Mutations in a minibinder against a DUF7417 domain-containing protein

Our target is a DUF7417 domain-containing protein, or possibly one domain of it: MTDSIEADEAPPKRHMTTLEACLICEGEKEADEATVLEAWAYLIRTGVVWSLQGFYGRTAADLIEGGTISRDGKVLV

We start from this 69-residue minibinder: SMSREEYLRELADKAMRTLREHPDFGEEYRRAAEEDIDPPGLVHFLGPYLSREERREVVRLILRRLRAQ

Folding the sequences together gives this model.
């Protein structure tokens, strides 16, 4: 059996991908609240959110108008 | 009038425009589809009223197009 390999800080976070962000935003992949907001921010930052079904564009617009996420795709809360 | 099959092809073409504009997403989608993972984010945005079989057909059409690139 291999021993623990934890020799430094915690394993690095995986970079979020577009598909992963979509799965999180739709509730198909479990994520905590902060990660859900980061998924929305990612889709806004990449511009993909505006090319997807209307649920995405409406939700993104609400998040931006409400001050939760900036137009540049940064979580503000 | 447009057949159901022509409609599915148009959905795949629309999806391909998005995937071409975001090549990292296109590659990720291809891998997920090849692993028989339902990529609901993409299929849902193209045709939320599709049956499960029709969603799979759109995914197959998209995958064929990604492989031809």
């Amino acid at each position: 059996m291999t021993d623990s390999i934890e020799a430094d800080e915690a394993p690095p976070k995986r970079h979020m991908t577009t598909l992963e962000a979509c799965l999180i935003c739709e509730g198909e992949k479990e994520a905590d609240e902060a990660t859900v907001l980061e998924a929305w921010a990612y889709l806004i930052r990449t511009g993909v959110v505006w090319s997807l079904q209307g649920f995405y564009g409406r939700t993104a617009a609400d998040l931006i108008e409400g001050g939760t996420i900036s137009r540049d795709g940064k979580v503000l809360v | 009038s447009m057949s159901r099959e022509e409609y599915l092809r148009e959905l795949a073409d629309k999806a391909m425009r998005t995937l071409r504009e975001h090549p990292d997403f296109g590659e990720e989608y291809r891998r997920a589809a090849e692993e028989d993972i339902d990529p609901p984010g993409l299929v849902h945005f193209l045709g939320p009223y599709l049956s499960r079989e029709e969603r799979r057909e759109v995914v197959r059409l998209i995958l064929r197009r990604l492989r031809a690139q």

Let's look at the site. One stretch of the target, mostly helical, offers T17, T18 and the hydrophobic L19, C22 and L23, followed by the acidic E26 and E28. Another supplies V48, S51, L52, Q53 and Y56. The starting binder meets them with its own T18 in helix 1, H22 in a loop, F25 and E28 in helix 2, and P40 and F45 in helix 3. Everything I describe, structures and outcomes alike, is computed, and real binding may differ.

1. We begin with F25I, in helix 2. Its predicted interface is worse than that of the running best, our starting design. F25 rests against the target's T18, L19 and V48, whereas the mutant cannot be placed with confidence. Isoleucine is also hydrophobic, so I infer that the ring's reach and flat shape matter. We keep F25.

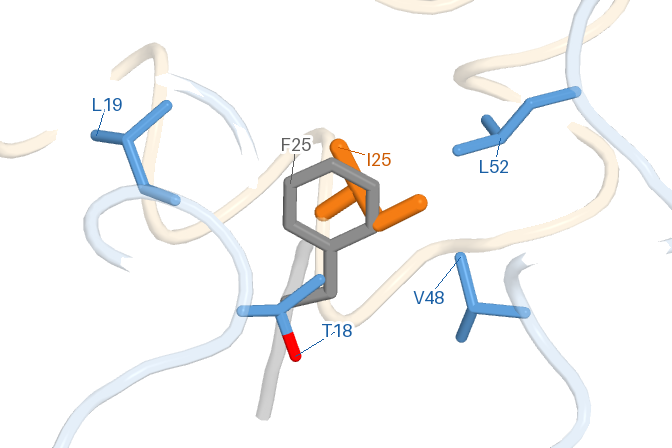
F25I beside target T18, L19, V48 and L52, with the old side chain in gray, the new one in orange and target residues in blue. Here and below, any dashes link polar atoms that lie close in one sampled model; the description keeps to bonds found in a majority of the models.

2. This mutant combines E28Q in helix 2 with F45Q in helix 3, and I'd call it a loser for predicted binding. The binder's E28 hydrogen-bonds to target T17 and the backbone of T18 and L19, while F45 lies against target L52 and Q53. With two glutamines, no reliable arrangement emerges. Losing either the charge or the ring could be responsible.

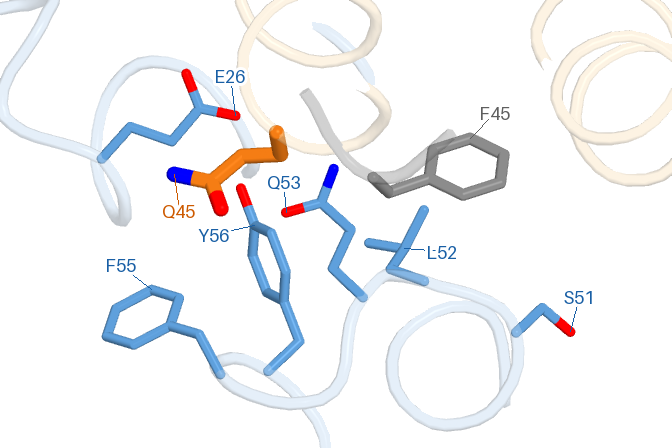
F45Q with target E26, S51, L52, Q53, F55 and Y56.

3. Now P40I, in helix 3, versus the running best: weaker, by prediction. P40 touches the target's L23, and where isoleucine would sit is uncertain. Proline restricts the backbone and often suits the beginning of a helix, so it may contribute local shape as well as contact. P40 stays.

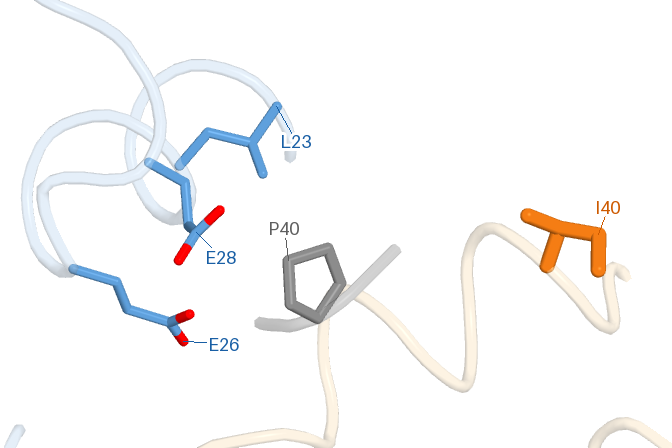
P40I laid onto the earlier design's pose, near target L23, E26 and E28.

4. With E21S in helix 1 and G41V in helix 3, predicted affinity decreases. E21 only grazes target S51, and G41 is just within reach of target C22, E26 and Y56. The mutant's placement is unresolved, and such light contacts don't tell us which mutation is responsible. We keep neither.

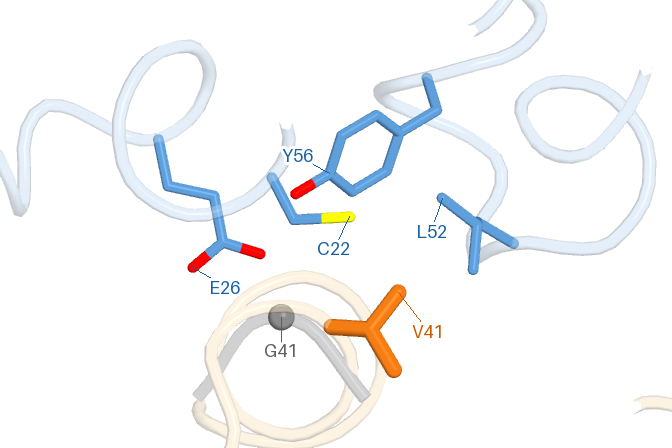
G41V laid onto the earlier design's pose, with target C22, E26, L52 and Y56.

5. For E28I, we'd expect weaker binding than the running best's. The binder's glutamate lies along target T17 and L19 and makes the hydrogen bonds we met earlier, at the start of a target helix, where exposed backbone amides welcome a negative charge. The mutant gives no dependable structure, but an isoleucine side chain cannot make those bonds, which plausibly explains the loss.

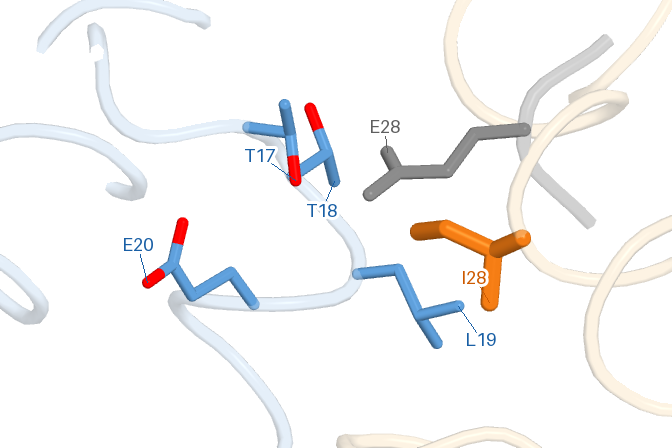
E28I superimposed on the earlier design's pose, beside target T17, T18, L19 and E20.

6. Take L46F, in helix 3. Its modelled interface is better than that of the running best. L46 has no consistent contact with the target, while F46 reaches target L52, although the neighboring F45 stops packing against target Q53. The larger ring probably covers hydrophobic surface that leucine misses. This mutant becomes the running best.

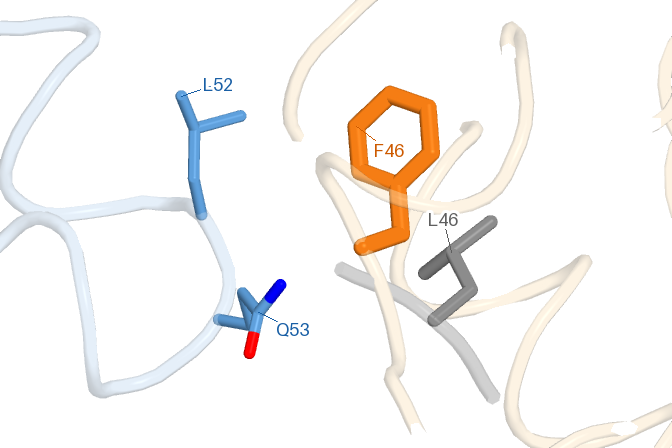
L46F with target L52 and Q53.

7. Here is D38E, in a binder loop, which I'd call a loser for predicted binding. D38 sits near the target's E28, negative charge beside negative charge, while E38 makes no lasting contact. You might expect relief from that repulsion to help, so the contacts don't explain the result. We retain D38.

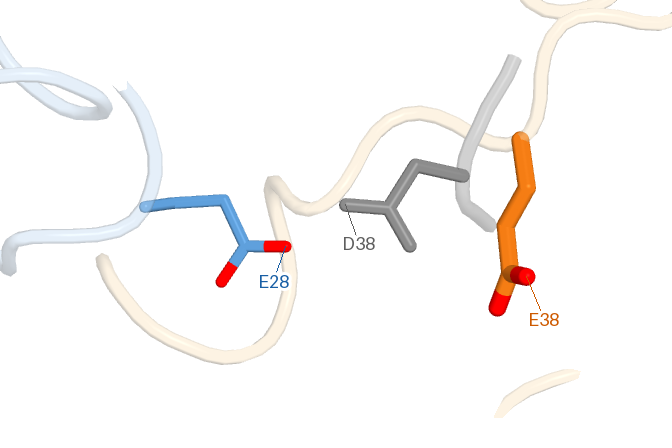
D38E with the target's E28.

8. G41R and H44Q together, both in helix 3, versus the running best: predicted to be far weaker. G41 merely brushes target E26, but H44 leans on that residue and has a backbone hydrogen bond with target Q53. The mutant cannot be positioned reliably. Added bulk at 41, the lost ring at 44, or their combination could be the cause.

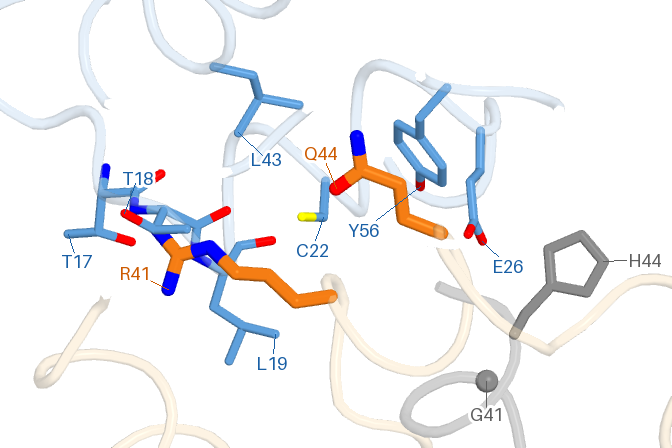
H44Q and G41R laid onto the earlier design's pose, with target T17, T18, L19, C22, E26, L43 and Y56.

9. As a result of H22M, in the loop after helix 1, computed affinity drops sharply. H22 sits against the target's V48, and with methionine we get no trustworthy complex. A hydrophobic side chain alone seems insufficient here; perhaps a flexible chain substitutes poorly for a rigid ring. The running best is unchanged.

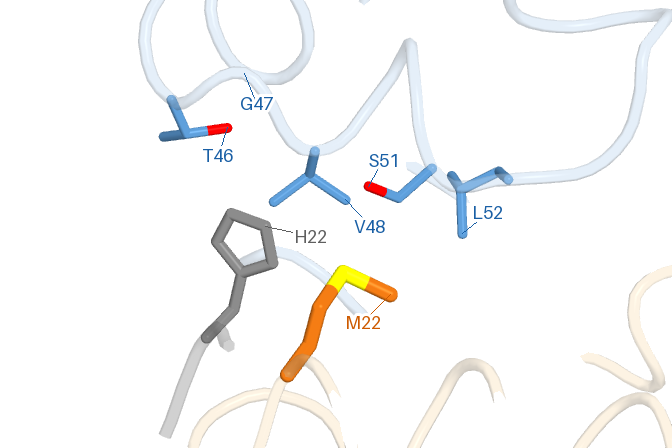
H22M among target T46, G47, V48, S51 and L52.

10. For the mutant carrying K14V in helix 1 and V59E in helix 4, we'd expect much weaker binding than the running best's. Neither original residue steadily touches the target, and the mutant's position is uncertain, so contacts offer no explanation. The mutations might disturb the binder's own fold, but that is conjecture. We drop both.

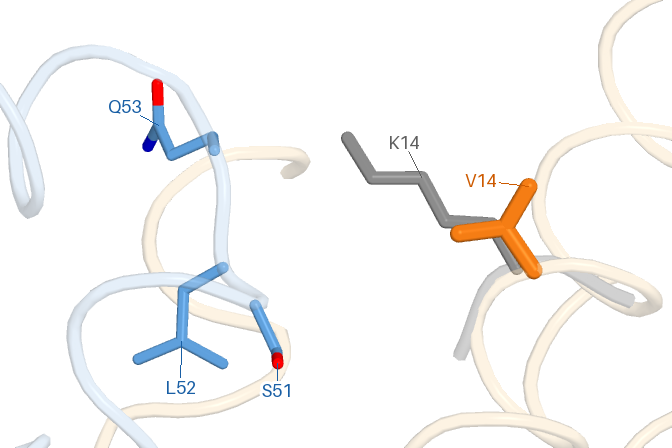
K14V superimposed on the earlier design's pose, with target S51, L52 and Q53.

11. Now we pair H22F in the loop with G41R in helix 3. The predicted interface improves on that of the running best. F22 keeps histidine's contact with target V48 and adds G47, which fits a preference for a ring. Where G41 skimmed target E26, R41 lightly touches target L23 and E28, perhaps with some attraction to the acid. We saw G41R fare very badly alongside H44Q, and neither mutation here is tested alone, so I can't divide the credit. Both enter the running best.

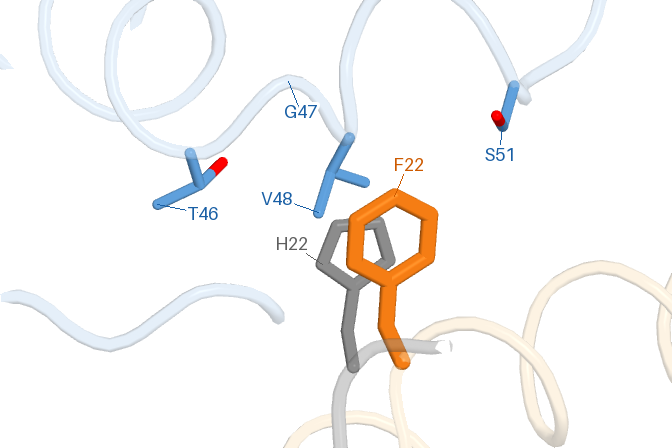
H22F with target T46, G47, V48 and S51.

12. Consider R52E, in helix 4. I'd call it a winner for predicted binding. Neither arginine nor glutamate makes a persistent contact with the target, so the interface leaves this unexplained. Reversing the charge might act through the binder's own structure or through longer-range electrostatics. We carry E52 forward.

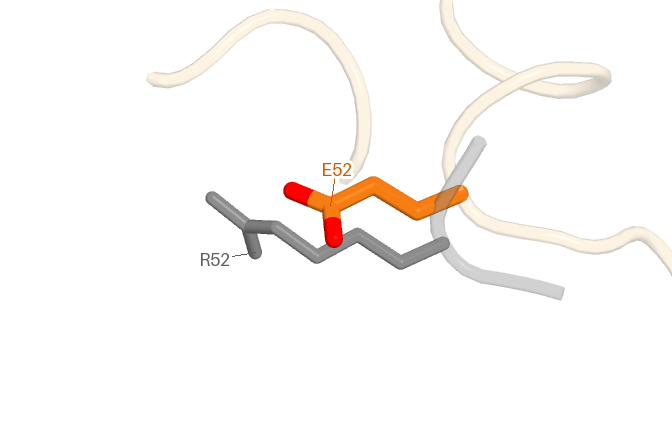
R52E, with no target residue close enough to be drawn.

13. Y49D, in the loop after helix 3, versus the running best: weaker in the prediction. Again, neither side chain has a steady partner on the target. Tyrosine may support the loop in a way that a small, charged aspartate cannot, though that is only a guess. Y49 remains.

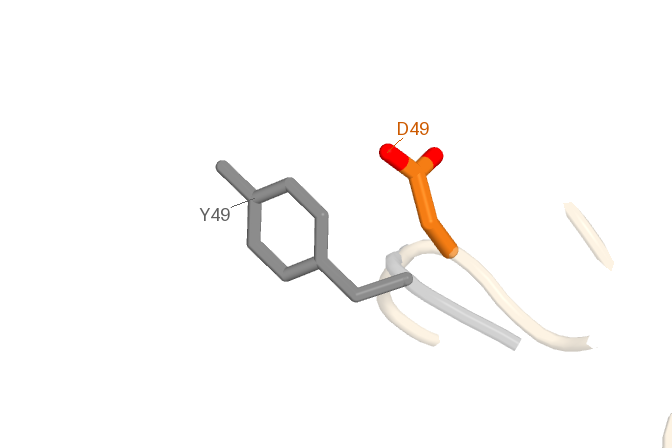
Y49D, with no target residue near enough to appear.

14. With H44Q and F45V, neighbors in helix 3, expected affinity falls steeply. In the running best, F45 now nestles among target L19, C22, E26, L52 and Y56, with backbone hydrogen bonds to E26 and Q53. V45 retains only C22, L52 and the Q53 bond. Q44 keeps its own backbone bond with Q53 but loses histidine's packing against E26. Thinner packing probably matters, though this pair cannot separate the two positions. We keep neither mutation.

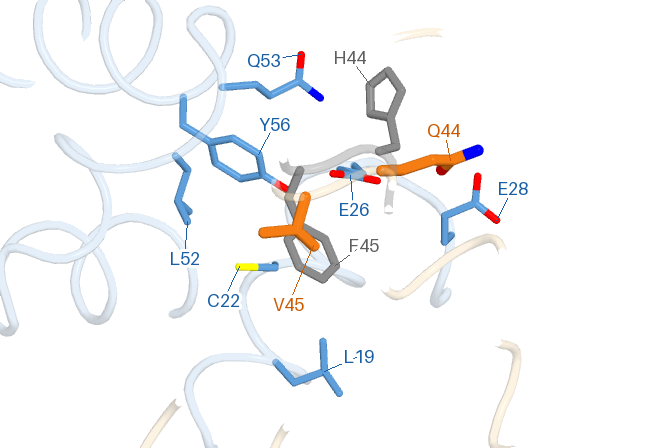
F45V and H44Q with target L19, C22, E26, E28, L52, Q53 and Y56.

15. For H44T, we'd expect binding to be weaker than the running best's. The backbone hydrogen bond with target Q53 survives, and threonine trades packing against target E26 for a hydrogen bond to it. A new hydrogen bond must compete with water, and here it seems worth less than the ring's contact. H44 stays.

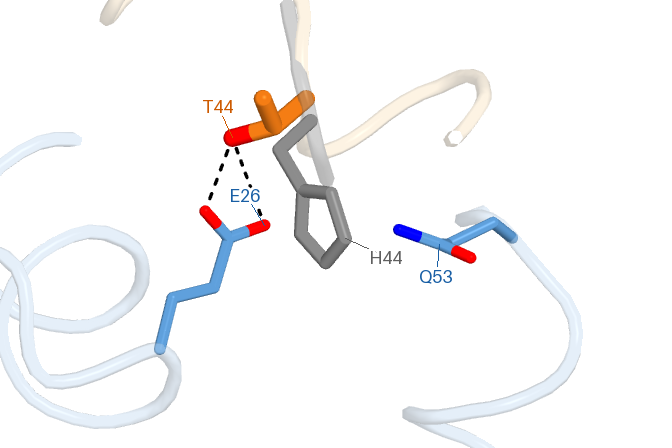
H44T beside target E26 and Q53.

16. Now take F45V alone. Its predicted interface is far worse than that of the running best. Valine touches target C22 and Y56 and keeps the backbone-to-backbone bond with Q53, but loses phenylalanine's contacts with L19, E26 and L52, including the E26 hydrogen bond. So this mutation suffices for a large loss without H44Q, presumably because valine is too short to span the pocket.

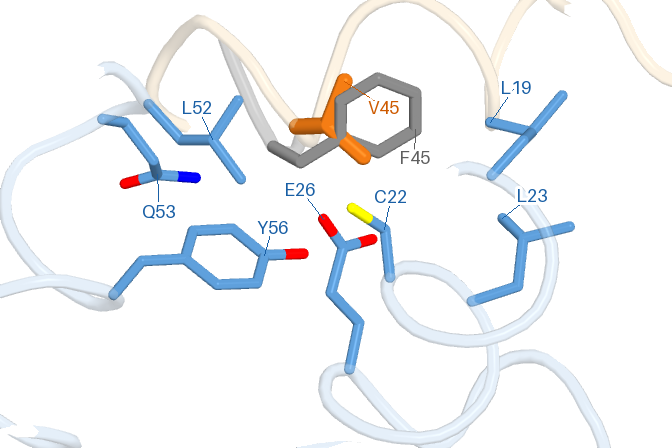
F45V among target L19, C22, L23, E26, L52, Q53 and Y56.

The overall best carries H22F, G41R, L46F and R52E. Its interface is confidently modelled, and it is predicted to bind far better than the start: SMSREEYLRELADKAMRTLREFPDFGEEYRRAAEEDIDPPRLVHFFGPYLSEEERREVVRLILRRLRAQ

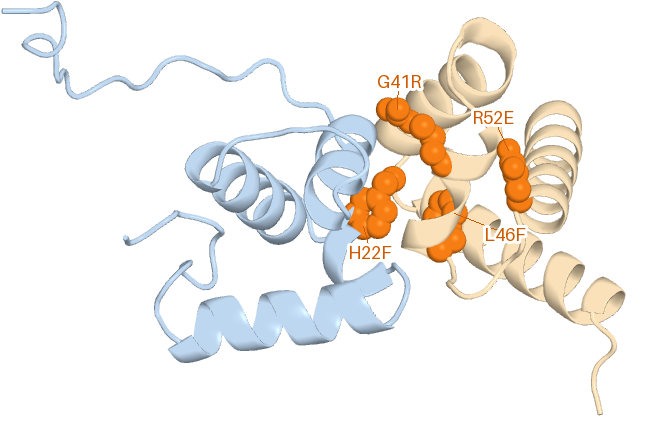
The whole final complex, with the target in pale blue, the binder in pale orange and side chains that differ from the start as orange spheres.

So what does this target want from a binder? The predictions favor aromatic rings over its hydrophobic surface: F45 in the pocket formed by target L19, C22, L52 and Y56, F25 against T18, L19 and V48, and F46 against L52. F22, on target G47 and V48, fits that pattern, although its gain comes jointly with R41. They also favor a glutamate at binder position 28 to cap the target helix beside T17, a histidine at 44 against target E26, and a proline at 40, with backbone hydrogen bonds tying positions 44 and 45 to target Q53.

The predictions argue against replacing the rings at 22, 25, 44 and 45 with smaller or more flexible side chains, even hydrophobic ones, and against giving up the hydrogen bonds at 28. Elsewhere on the binder, they prefer D38, Y49 and E52 and disfavor K14V with V59E, so avoid assuming that a residue is free to change just because it makes no helpful contact.